A binder for this site on ribosomal protein bL21 from Thermosipho africanus has to satisfy several kinds of chemistry at once. The surface is made mostly of strands, on which the nonpolar and aromatic V19, F21, W94 and Y95 share space with the acidic E67 and the basic R70, R72 and R92, while a loop adds another acid, E30. Covering nonpolar groups is generally favorable, but covering a charge strips away its water, a cost that a suitable partner must repay.

The target sequence is: MYAIVESGGKQFRVEPGKVFFTERVVGKGEGEEVKLDKVLMVKTDDGKVLVGKPYLENVEIKGTIVEHGRARKVIVGKFRPRKNYRRIKGHRQWYTAIKVEEIQVK

The starting binder is an antibody Fv: VH: QVELVQSGAEVKKPGESLKISCKGSGYISTLPFWGWVRQAPGKGLEWMGIIDLNDGGTRYSPSFQGQVTISADKSISTAYLQWSSLKASDTAMYYCATAFMYSITLRYWGQGTLVTVSS VL: DIALTQPASVSGSPGQSITISCTGTSSDFGDDNDLSWYQQHPGKAPKLMIYIVSLRPWGVSNRFSGSKSGNTASLTISGLQAEDEADYYCSSDDIDLYTTVFGGGTKLTVL

Predicted starting complex, target first:
């Protein structure tokens, strides 16, 4: 069983017992529960594929925060070599690692 | 279940070689950066170096560059610390630790391996 | 390697708050550096207590807090308890160079 969720404007494949890394979850520390409510699709263990319009509302995904951190630096100039180029060095993006506990289809 | 387990204590003579190991399981086996830390008897922690298990890349403290070799076998989630020729001054506790996924901050620590080198 | 500077020892009575300092250079406290604190009881492995200046790992009491001002990091232990008696190490992890330095360690005695 797995799901595709939207978090921070990006899509993630999530599976029970696995950890995924998303944009920072503010206001919660390690060990606290999070709910993933933007569920785009679920593939069940019996092979059914449920697809949201755009989100599935009958699916509950619970996770536990396992860490917060800062990712490596990104050299912005390499990603935008065209017009209006600006160099922003030294910026590190915050992330939150979430262990997926369960995917429940109601 | 997370666990980082080091090989057992060693008693050696100067000039002998040694390779000690550190094996991870569970979530720890997915973490790329694994480090080694020395603690001489009654002394503080000394960072020796770090390895990225994904590509084998290493970084050493200047104090340990050329003195030890850090290596790994990703297929069995194991890191190694080895000496080609031990000295009495190598007598210490050696800790293995794994970092966070995207940093080198050491989070999960092994129980330590005591190495005693005496003539 | 240049170690971060910590006091050799601090002491306090049960129930008090104490602070352990960790001082380094501007390069130890730059944007590329993550500051951490470790607790070590005699004969035991170090335990991560604080990471990225002020974050607590799961299972670490909220009596432990971390902060930074200029080139000095601080670990504060409130409501001091006998089990807090241990050695405490700060570290600066340079994520750009992939190198770490530890402080010299501070022995905390609980009277």

Binder residues are marked HC for the heavy chain or LC for the light chain, and unmarked residues belong to the target. Numbering runs sequentially along each chain and follows no antibody scheme. All structures and binding effects here are computed rather than measured, and they may be mistaken.

The first design carries HC S29E/M101K and LC Y98F, and its predicted binding improves. In CDR-H1, HC S29 has no lasting partner, whereas the longer, negatively charged glutamate forms a salt bridge with K18. HC K101 in CDR-H3 rests against F21 as the methionine does, plausibly through the hydrocarbon part of its side chain, and LC F98 in CDR-L3 stays against R72 without the hydroxyl. The binder also shifts, bringing HC Y27 onto K99 and HC T30 onto V19 and F21. The new ion pair and the added packing may both help, but no single mutation can take the credit. This design becomes the running best.

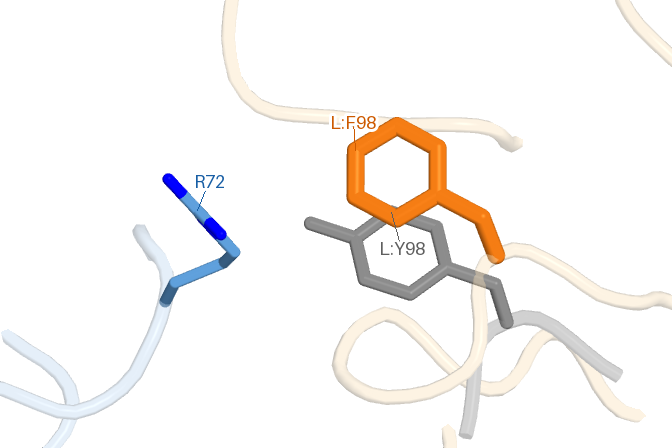
LC Y98F beside R72, with the old side chain in gray, the new one in orange and target residues in blue. These views use one predicted model apiece and draw its polar contacts as dashes; the text counts only contacts that most of the models share.

In this model, HC T30M with LC W58N appears to leave the binder no better or worse at binding the target. HC M30 covers V19 and F21 just as threonine does. In CDR-L2, LC N58 keeps the tryptophan's contacts with E30 and G31, including a hydrogen bond from its own backbone to E30, which needs no particular side chain. Neither mutation is kept.

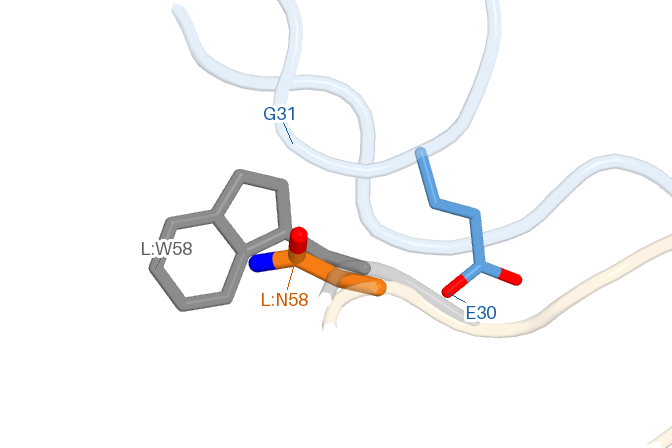
LC W58N beside target residues E30 and G31.

The likely effect of HC S103H with LC D31W/Y51M is that binding gets weaker. LC D31 in CDR-L1 forms salt bridges with R70 and K73, which tryptophan trades for packing against H91 and R92. The framework residue LC Y51 hydrogen-bonds to E30 and the backbone of H68, while methionine, with no hydroxyl, only leans on E67. HC H103 in CDR-H3, like the serine, merely grazes the target. The lost polar contacts probably outweigh a new salt bridge from HC R107 to E67, and the running best stands.

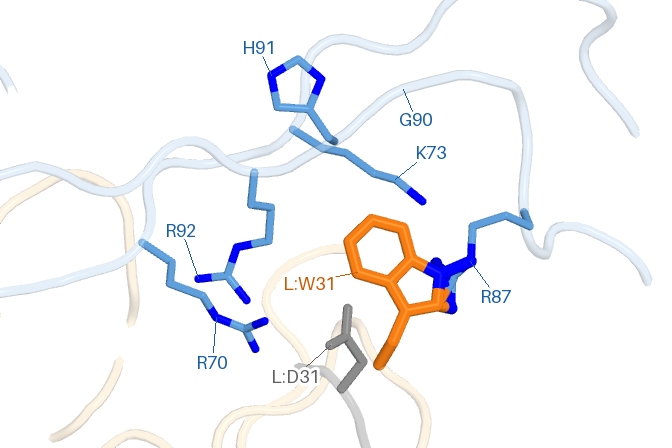
LC D31W with target residues including R70, K73, H91 and R92.

With HC Y27V and LC W58V, predicted binding holds. HC Y27 in CDR-H1 lies against V19 and K99, whereas the short valine only brushes G17, so that packing seems dispensable here. LC V58 preserves the backbone hydrogen bond to E30 and the contacts with E30 and G31, again suggesting that a large ring is unnecessary there. The design is set aside.

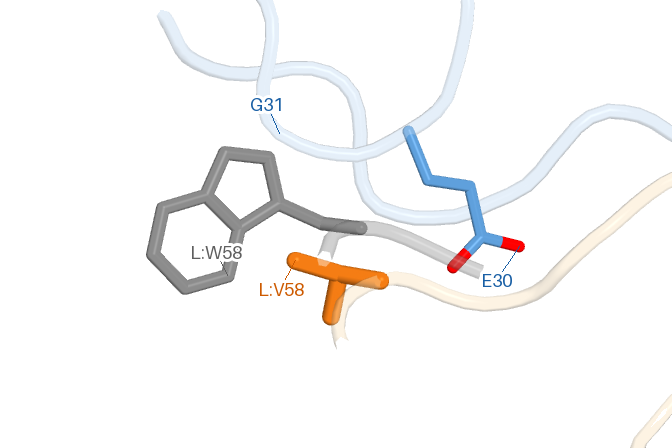
LC W58V beside target residues E30 and G31.

HC R107S appears, in the model, to leave the binder far worse at binding the target. This CDR-H3 arginine forms a salt bridge with E30, hydrogen-bonds to the backbone of V66 and lies along E67. Serine has neither the charge nor the reach to do the same. The variant cannot be placed reliably on the target, so its contacts are unknown, but so large a loss from one mutation suggests that the arginine is an anchor. It stays.

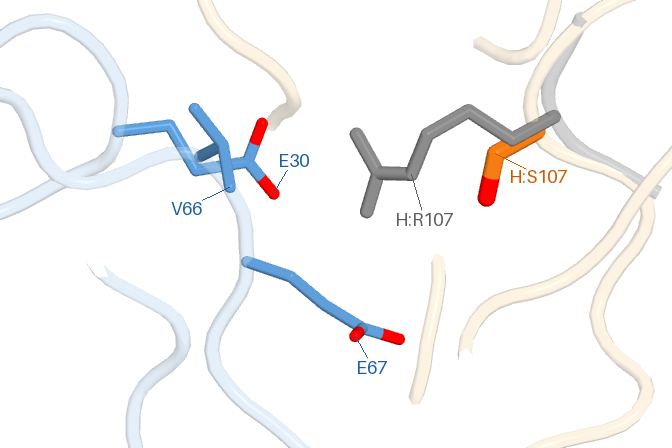
HC R107S with target residues E30, V66 and E67.

The expected effect of HC E29D with LC I52F/W58T is weaker binding. Aspartate is one methylene shorter than glutamate, and the salt bridge from HC E29 to K18 dwindles to a glancing contact. In CDR-L2, LC I52 sits on G69 and W94, while the bulkier phenylalanine sits on R70 and W94. LC T58 keeps the backbone bond and adds hydrogen bonds to E30 and the backbone of G31. Elsewhere, LC D31 loses K73 and LC L55 loses W94. Shorter reach and crowding near W94 are both plausible causes, and none of the mutations is kept.

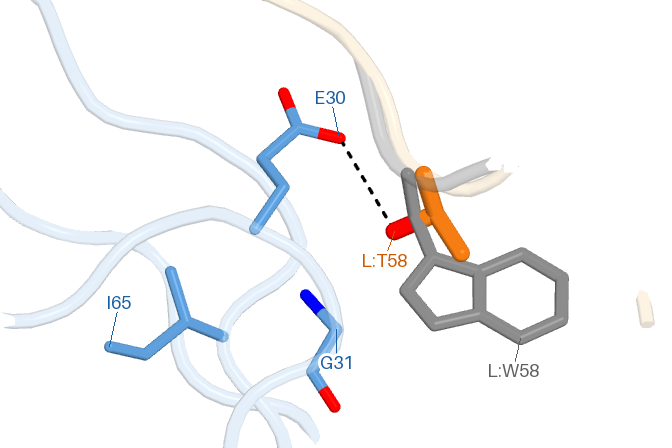
LC W58T with target residues E30, G31 and I65.

Predicted binding with HC S103D worsens. The serine makes only slight contact with E67 and Y95. Aspartate gains a hydrogen bond to Y95 but places its negative charge close to that of E67, and LC D31 loses its salt bridge to R70. Repulsion probably costs more than the hydrogen bond returns, which illustrates how a position with little contact can still restrict the choice of side chain. The serine is retained.

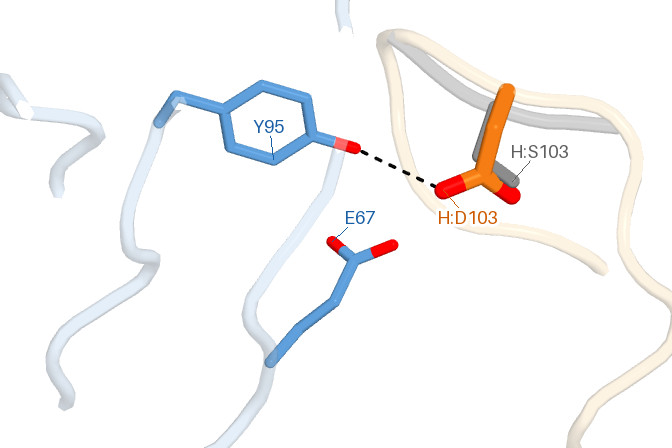
HC S103D beside target residues E67 and Y95.

In this model, LC D31W/N33W seems to make the binder neither better nor worse. LC D31 gives up its salt bridges to R70 and K73 and its backbone hydrogen bond to R92, LC N33 has little contact to lose, and both tryptophans only skim R70. Meanwhile LC D32 picks up a backbone bond to R92, and HC Y27 moves from K99 to K18 and the backbone of V19. These adjustments may compensate, or the lost salt bridges may be worth little. The running best is unchanged.

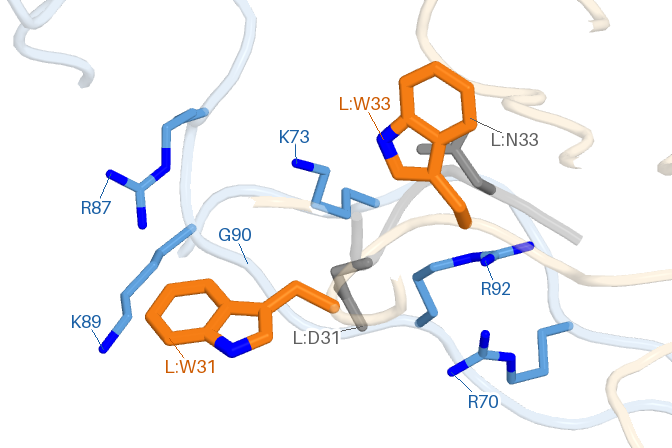
LC D31W/N33W with target residues including R70, K73 and R92.

The likely effect of HC T30V is that binding gets stronger. Threonine and valine have nearly the same branched shape, and both contact V19 and F21, but valine carries a methyl in place of the hydroxyl. The only other difference in contacts is that LC Y51 leaves E67. A reasonable inference is that valine fills the same space without pressing a polar group against a nonpolar patch. Shape may matter too, since methionine here brings no gain when paired with LC W58N. HC T30V joins the running best.

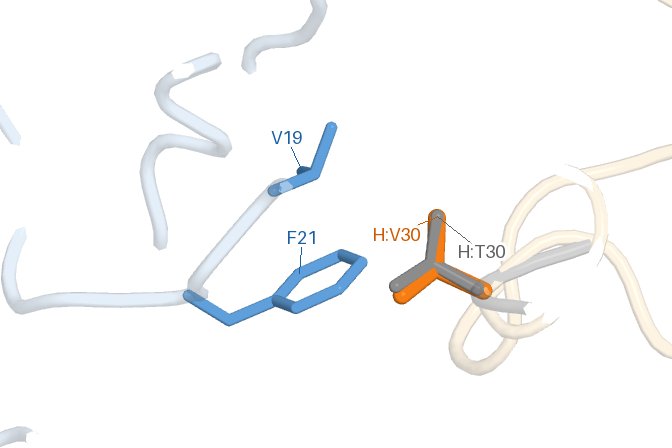
HC T30V beside target residues V19 and F21.

Binding with LC D32E is predicted to hold. The CDR-L1 aspartate lies against K73 and forms a salt bridge with it, while glutamate makes only marginal contact with K73 and R92. An ion pair that competes with water often contributes little, which may be the case here. The mutation is not carried forward.

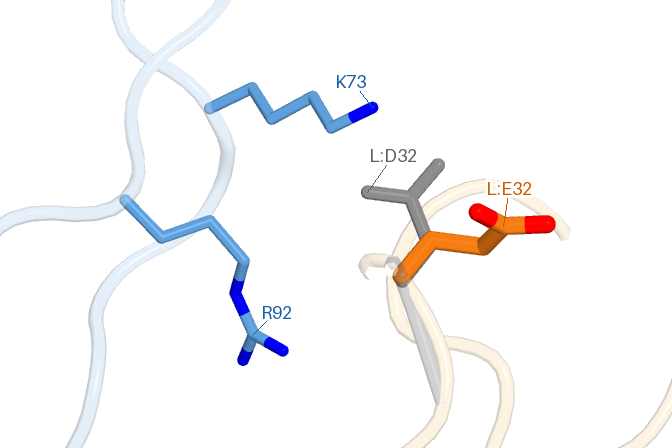
LC D32E beside target residues K73 and R92.

In the model, HC Y102W appears to leave the binder worse at binding the target. Tyrosine and tryptophan at this CDR-H3 position both contact F21, A71 and Y95, so the contacts alone do not explain the loss. The larger indole may simply fit the space less well. The tyrosine stays.

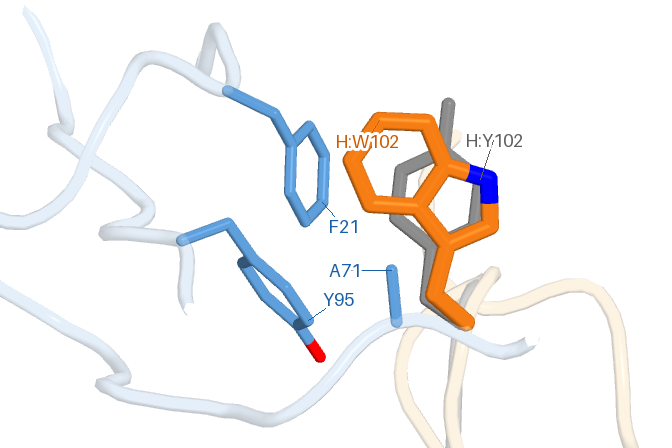
HC Y102W with target residues F21, A71 and Y95.

HC F100M with LC D34G is likely to weaken binding. In CDR-H3, methionine meets the same F21, V66 and E67 as phenylalanine, but offers a flexible chain in place of a flat, rigid ring. In CDR-L1, LC D34 pairs with both R70 and R92, whereas glycine makes no persistent contact. New salt bridges from HC R107 to E67 and from LC D96 to R92 come with the loss of backbone hydrogen bonds to R92 and R72. Removing the carboxylate that serves both arginines is a plausible cause, although the ring may matter as well. Both mutations are dropped.

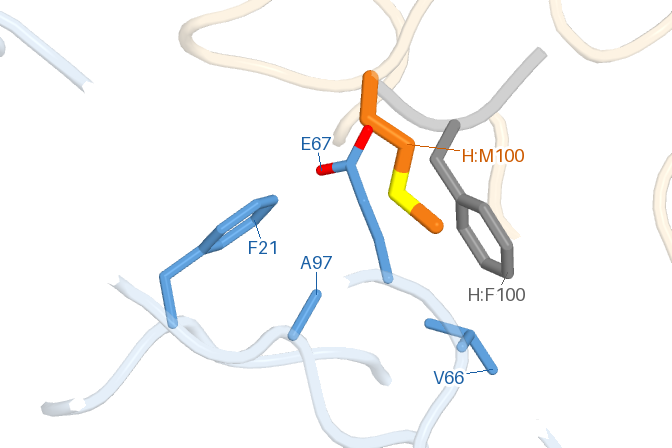
HC F100M with target residues F21, V66, E67 and A97.

With HC S103P and LC Y51F/W58Y, predicted binding worsens sharply. No dependable bound arrangement emerges, so any explanation rests on the old contacts. Phenylalanine lacks the hydroxyl of LC Y51, a residue that hydrogen-bonds to E30 and the backbone of H68. HC S103 hardly engages the target, but proline restricts the backbone and could distort CDR-H3. Replacing LC W58 beside E30 and G31 seems a less likely cause, given the tolerance seen there. The running best stands.

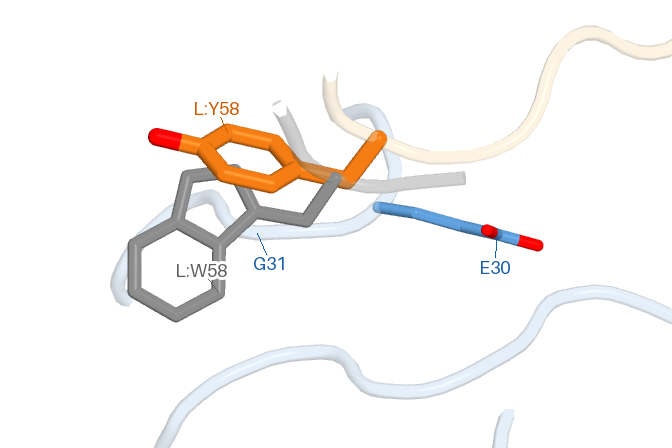
LC W58Y with target residues E30 and G31.

In this model, HC R107Q with LC I95Y appears to leave the binder much worse at binding the target. Again its placement is too uncertain to read new contacts. Glutamine can form hydrogen bonds but cannot replace the salt bridge from HC R107 to E30. In CDR-L3, LC I95 lies against R72 and bonds to it through the backbone, an arrangement that tyrosine could disturb. The result for HC R107S makes the missing arginine the leading suspect, and neither mutation is kept.

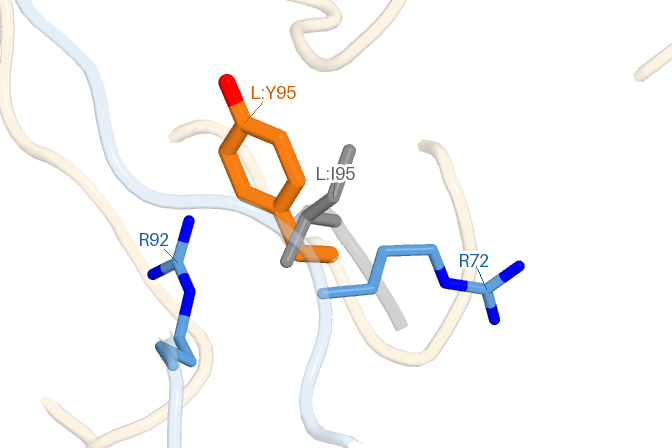
LC I95Y near R72 and R92, with the variant superimposed on the pose of the running best.

The expected effect of HC F33H/G57Y is stronger binding. Neither position, in CDR-H1 and CDR-H2 respectively, makes sustained contact with the target before or after mutation. Elsewhere, HC Q1 gains a hydrogen bond to K99, LC D32 switches its salt bridge from K73 to R72, and LC L55 leaves H68. These changes do not clearly explain the gain, which may arise indirectly through loop conformation. Both mutations enter the running best.

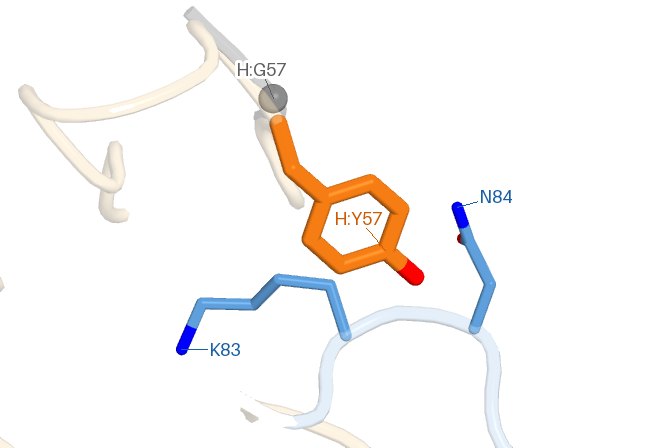
HC G57Y with target residues K83 and N84, the previous binder being superimposed on the new pose.

Modelled binding with LC I52D holds. Isoleucine lies against G69, R70 and W94, and aspartate exchanges that packing for a salt bridge with R70, while LC L55 regains H68. Where an aromatic ring adjoins a positive charge, nonpolar contact and charge pairing seem to be of similar value. The isoleucine is retained.

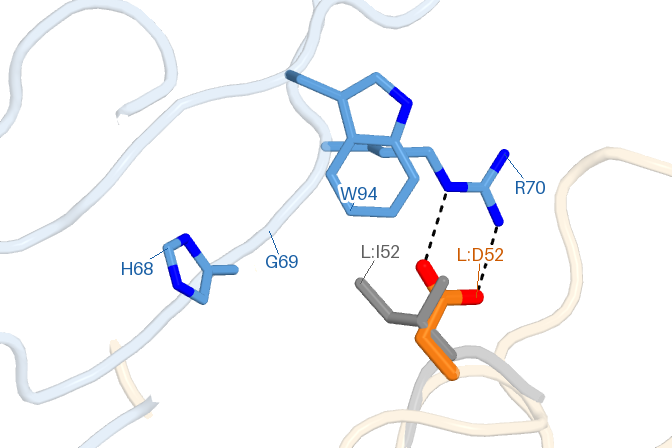
LC I52D with target residues H68, G69, R70 and W94.

HC K101Q with LC L55K appears, in the model, to leave binding no better or worse. HC Q101 contacts F21 as lysine does, suggesting that the positive charge is not essential there. In CDR-L2, LC K55 keeps the leucine's contact with W94 and adds H68, but approaches the like charge of R24. HC Q1 also loses K99, and LC W58 loses T64. Small gains and losses may cancel, and the running best is unchanged.

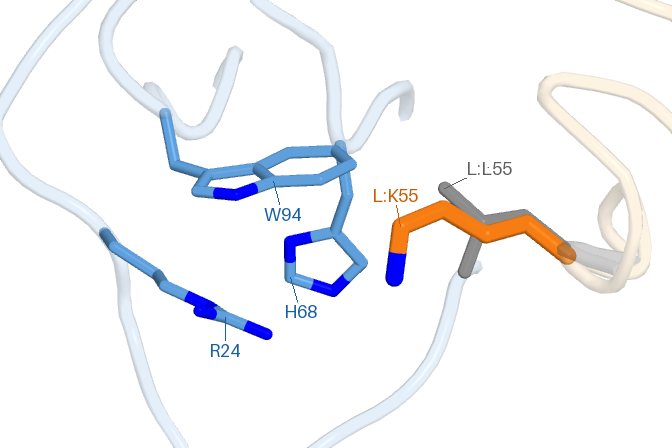
LC L55K with target residues R24, H68 and W94.

The likely effect of HC Y102V with LC D96E is that binding gets much weaker. HC V102 still touches F21 and Y95 but no longer reaches A71. In CDR-L3, LC E96 keeps the salt bridge to R72 and trades a hydrogen bond to Y85 for backbone-mediated bonds with R72 and K73. Among other adjustments, LC D32 returns from R72 to K73, HC R107 pairs with E67, and HC Q1 loses K99. Together with the tryptophan result, this suggests that the space around HC Y102 suits a ring of tyrosine's size, though the light-chain mutation may share the blame. Neither is kept.

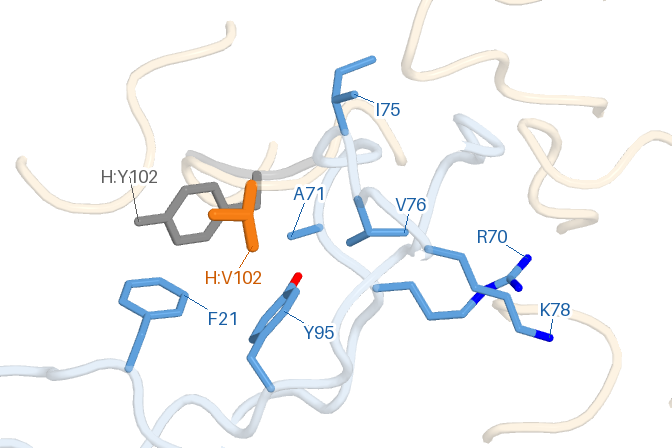
HC Y102V with target residues including F21, A71 and Y95.

The best design overall carries HC S29E/T30V/F33H/G57Y/M101K and LC Y98F. It is predicted to bind far better than the starting antibody, and its interface is modelled with confidence.

Its sequence is: VH: QVELVQSGAEVKKPGESLKISCKGSGYIEVLPHWGWVRQAPGKGLEWMGIIDLNDGYTRYSPSFQGQVTISADKSISTAYLQWSSLKASDTAMYYCATAFKYSITLRYWGQGTLVTVSS VL: DIALTQPASVSGSPGQSITISCTGTSSDFGDDNDLSWYQQHPGKAPKLMIYIVSLRPWGVSNRFSGSKSGNTASLTISGLQAEDEADYYCSSDDIDLFTTVFGGGTKLTVL

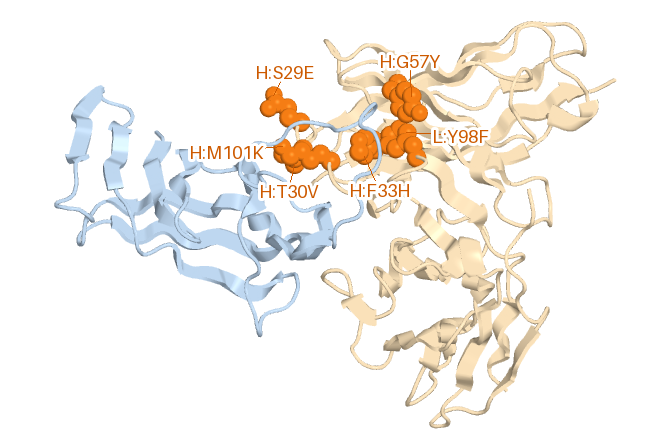
The whole final complex, with the target in pale blue, the binder in pale orange and the side chains that differ from the start as orange spheres.

For this target, the predictions favor a binder that matches each patch in both shape and charge. The nonpolar surface around V19, F21, A71 and Y95 is best served by a small, branched, nonpolar side chain at HC 30 and a tyrosine at HC 102, probably supported by phenylalanine at HC 100. E30 and the backbone of V66 call for arginine at HC 107. Evidence from combined mutations also favors a tyrosine at LC 51 for E30 and H68, an aspartate at LC 34 for R70 and R92, and a glutamate at HC 29 long enough to reach K18. The pair HC H33 and HC Y57 is favored without any clear direct contact.

There appears to be more freedom at HC 27, HC 101, LC 31 to 33, LC 55 and LC 58, and LC 52 accepts either isoleucine or aspartate. The predictions argue against removing the arginine at HC 107, enlarging or shrinking the tyrosine at HC 102, and placing an acid next to E67 at HC 103, where the small, neutral serine fares best.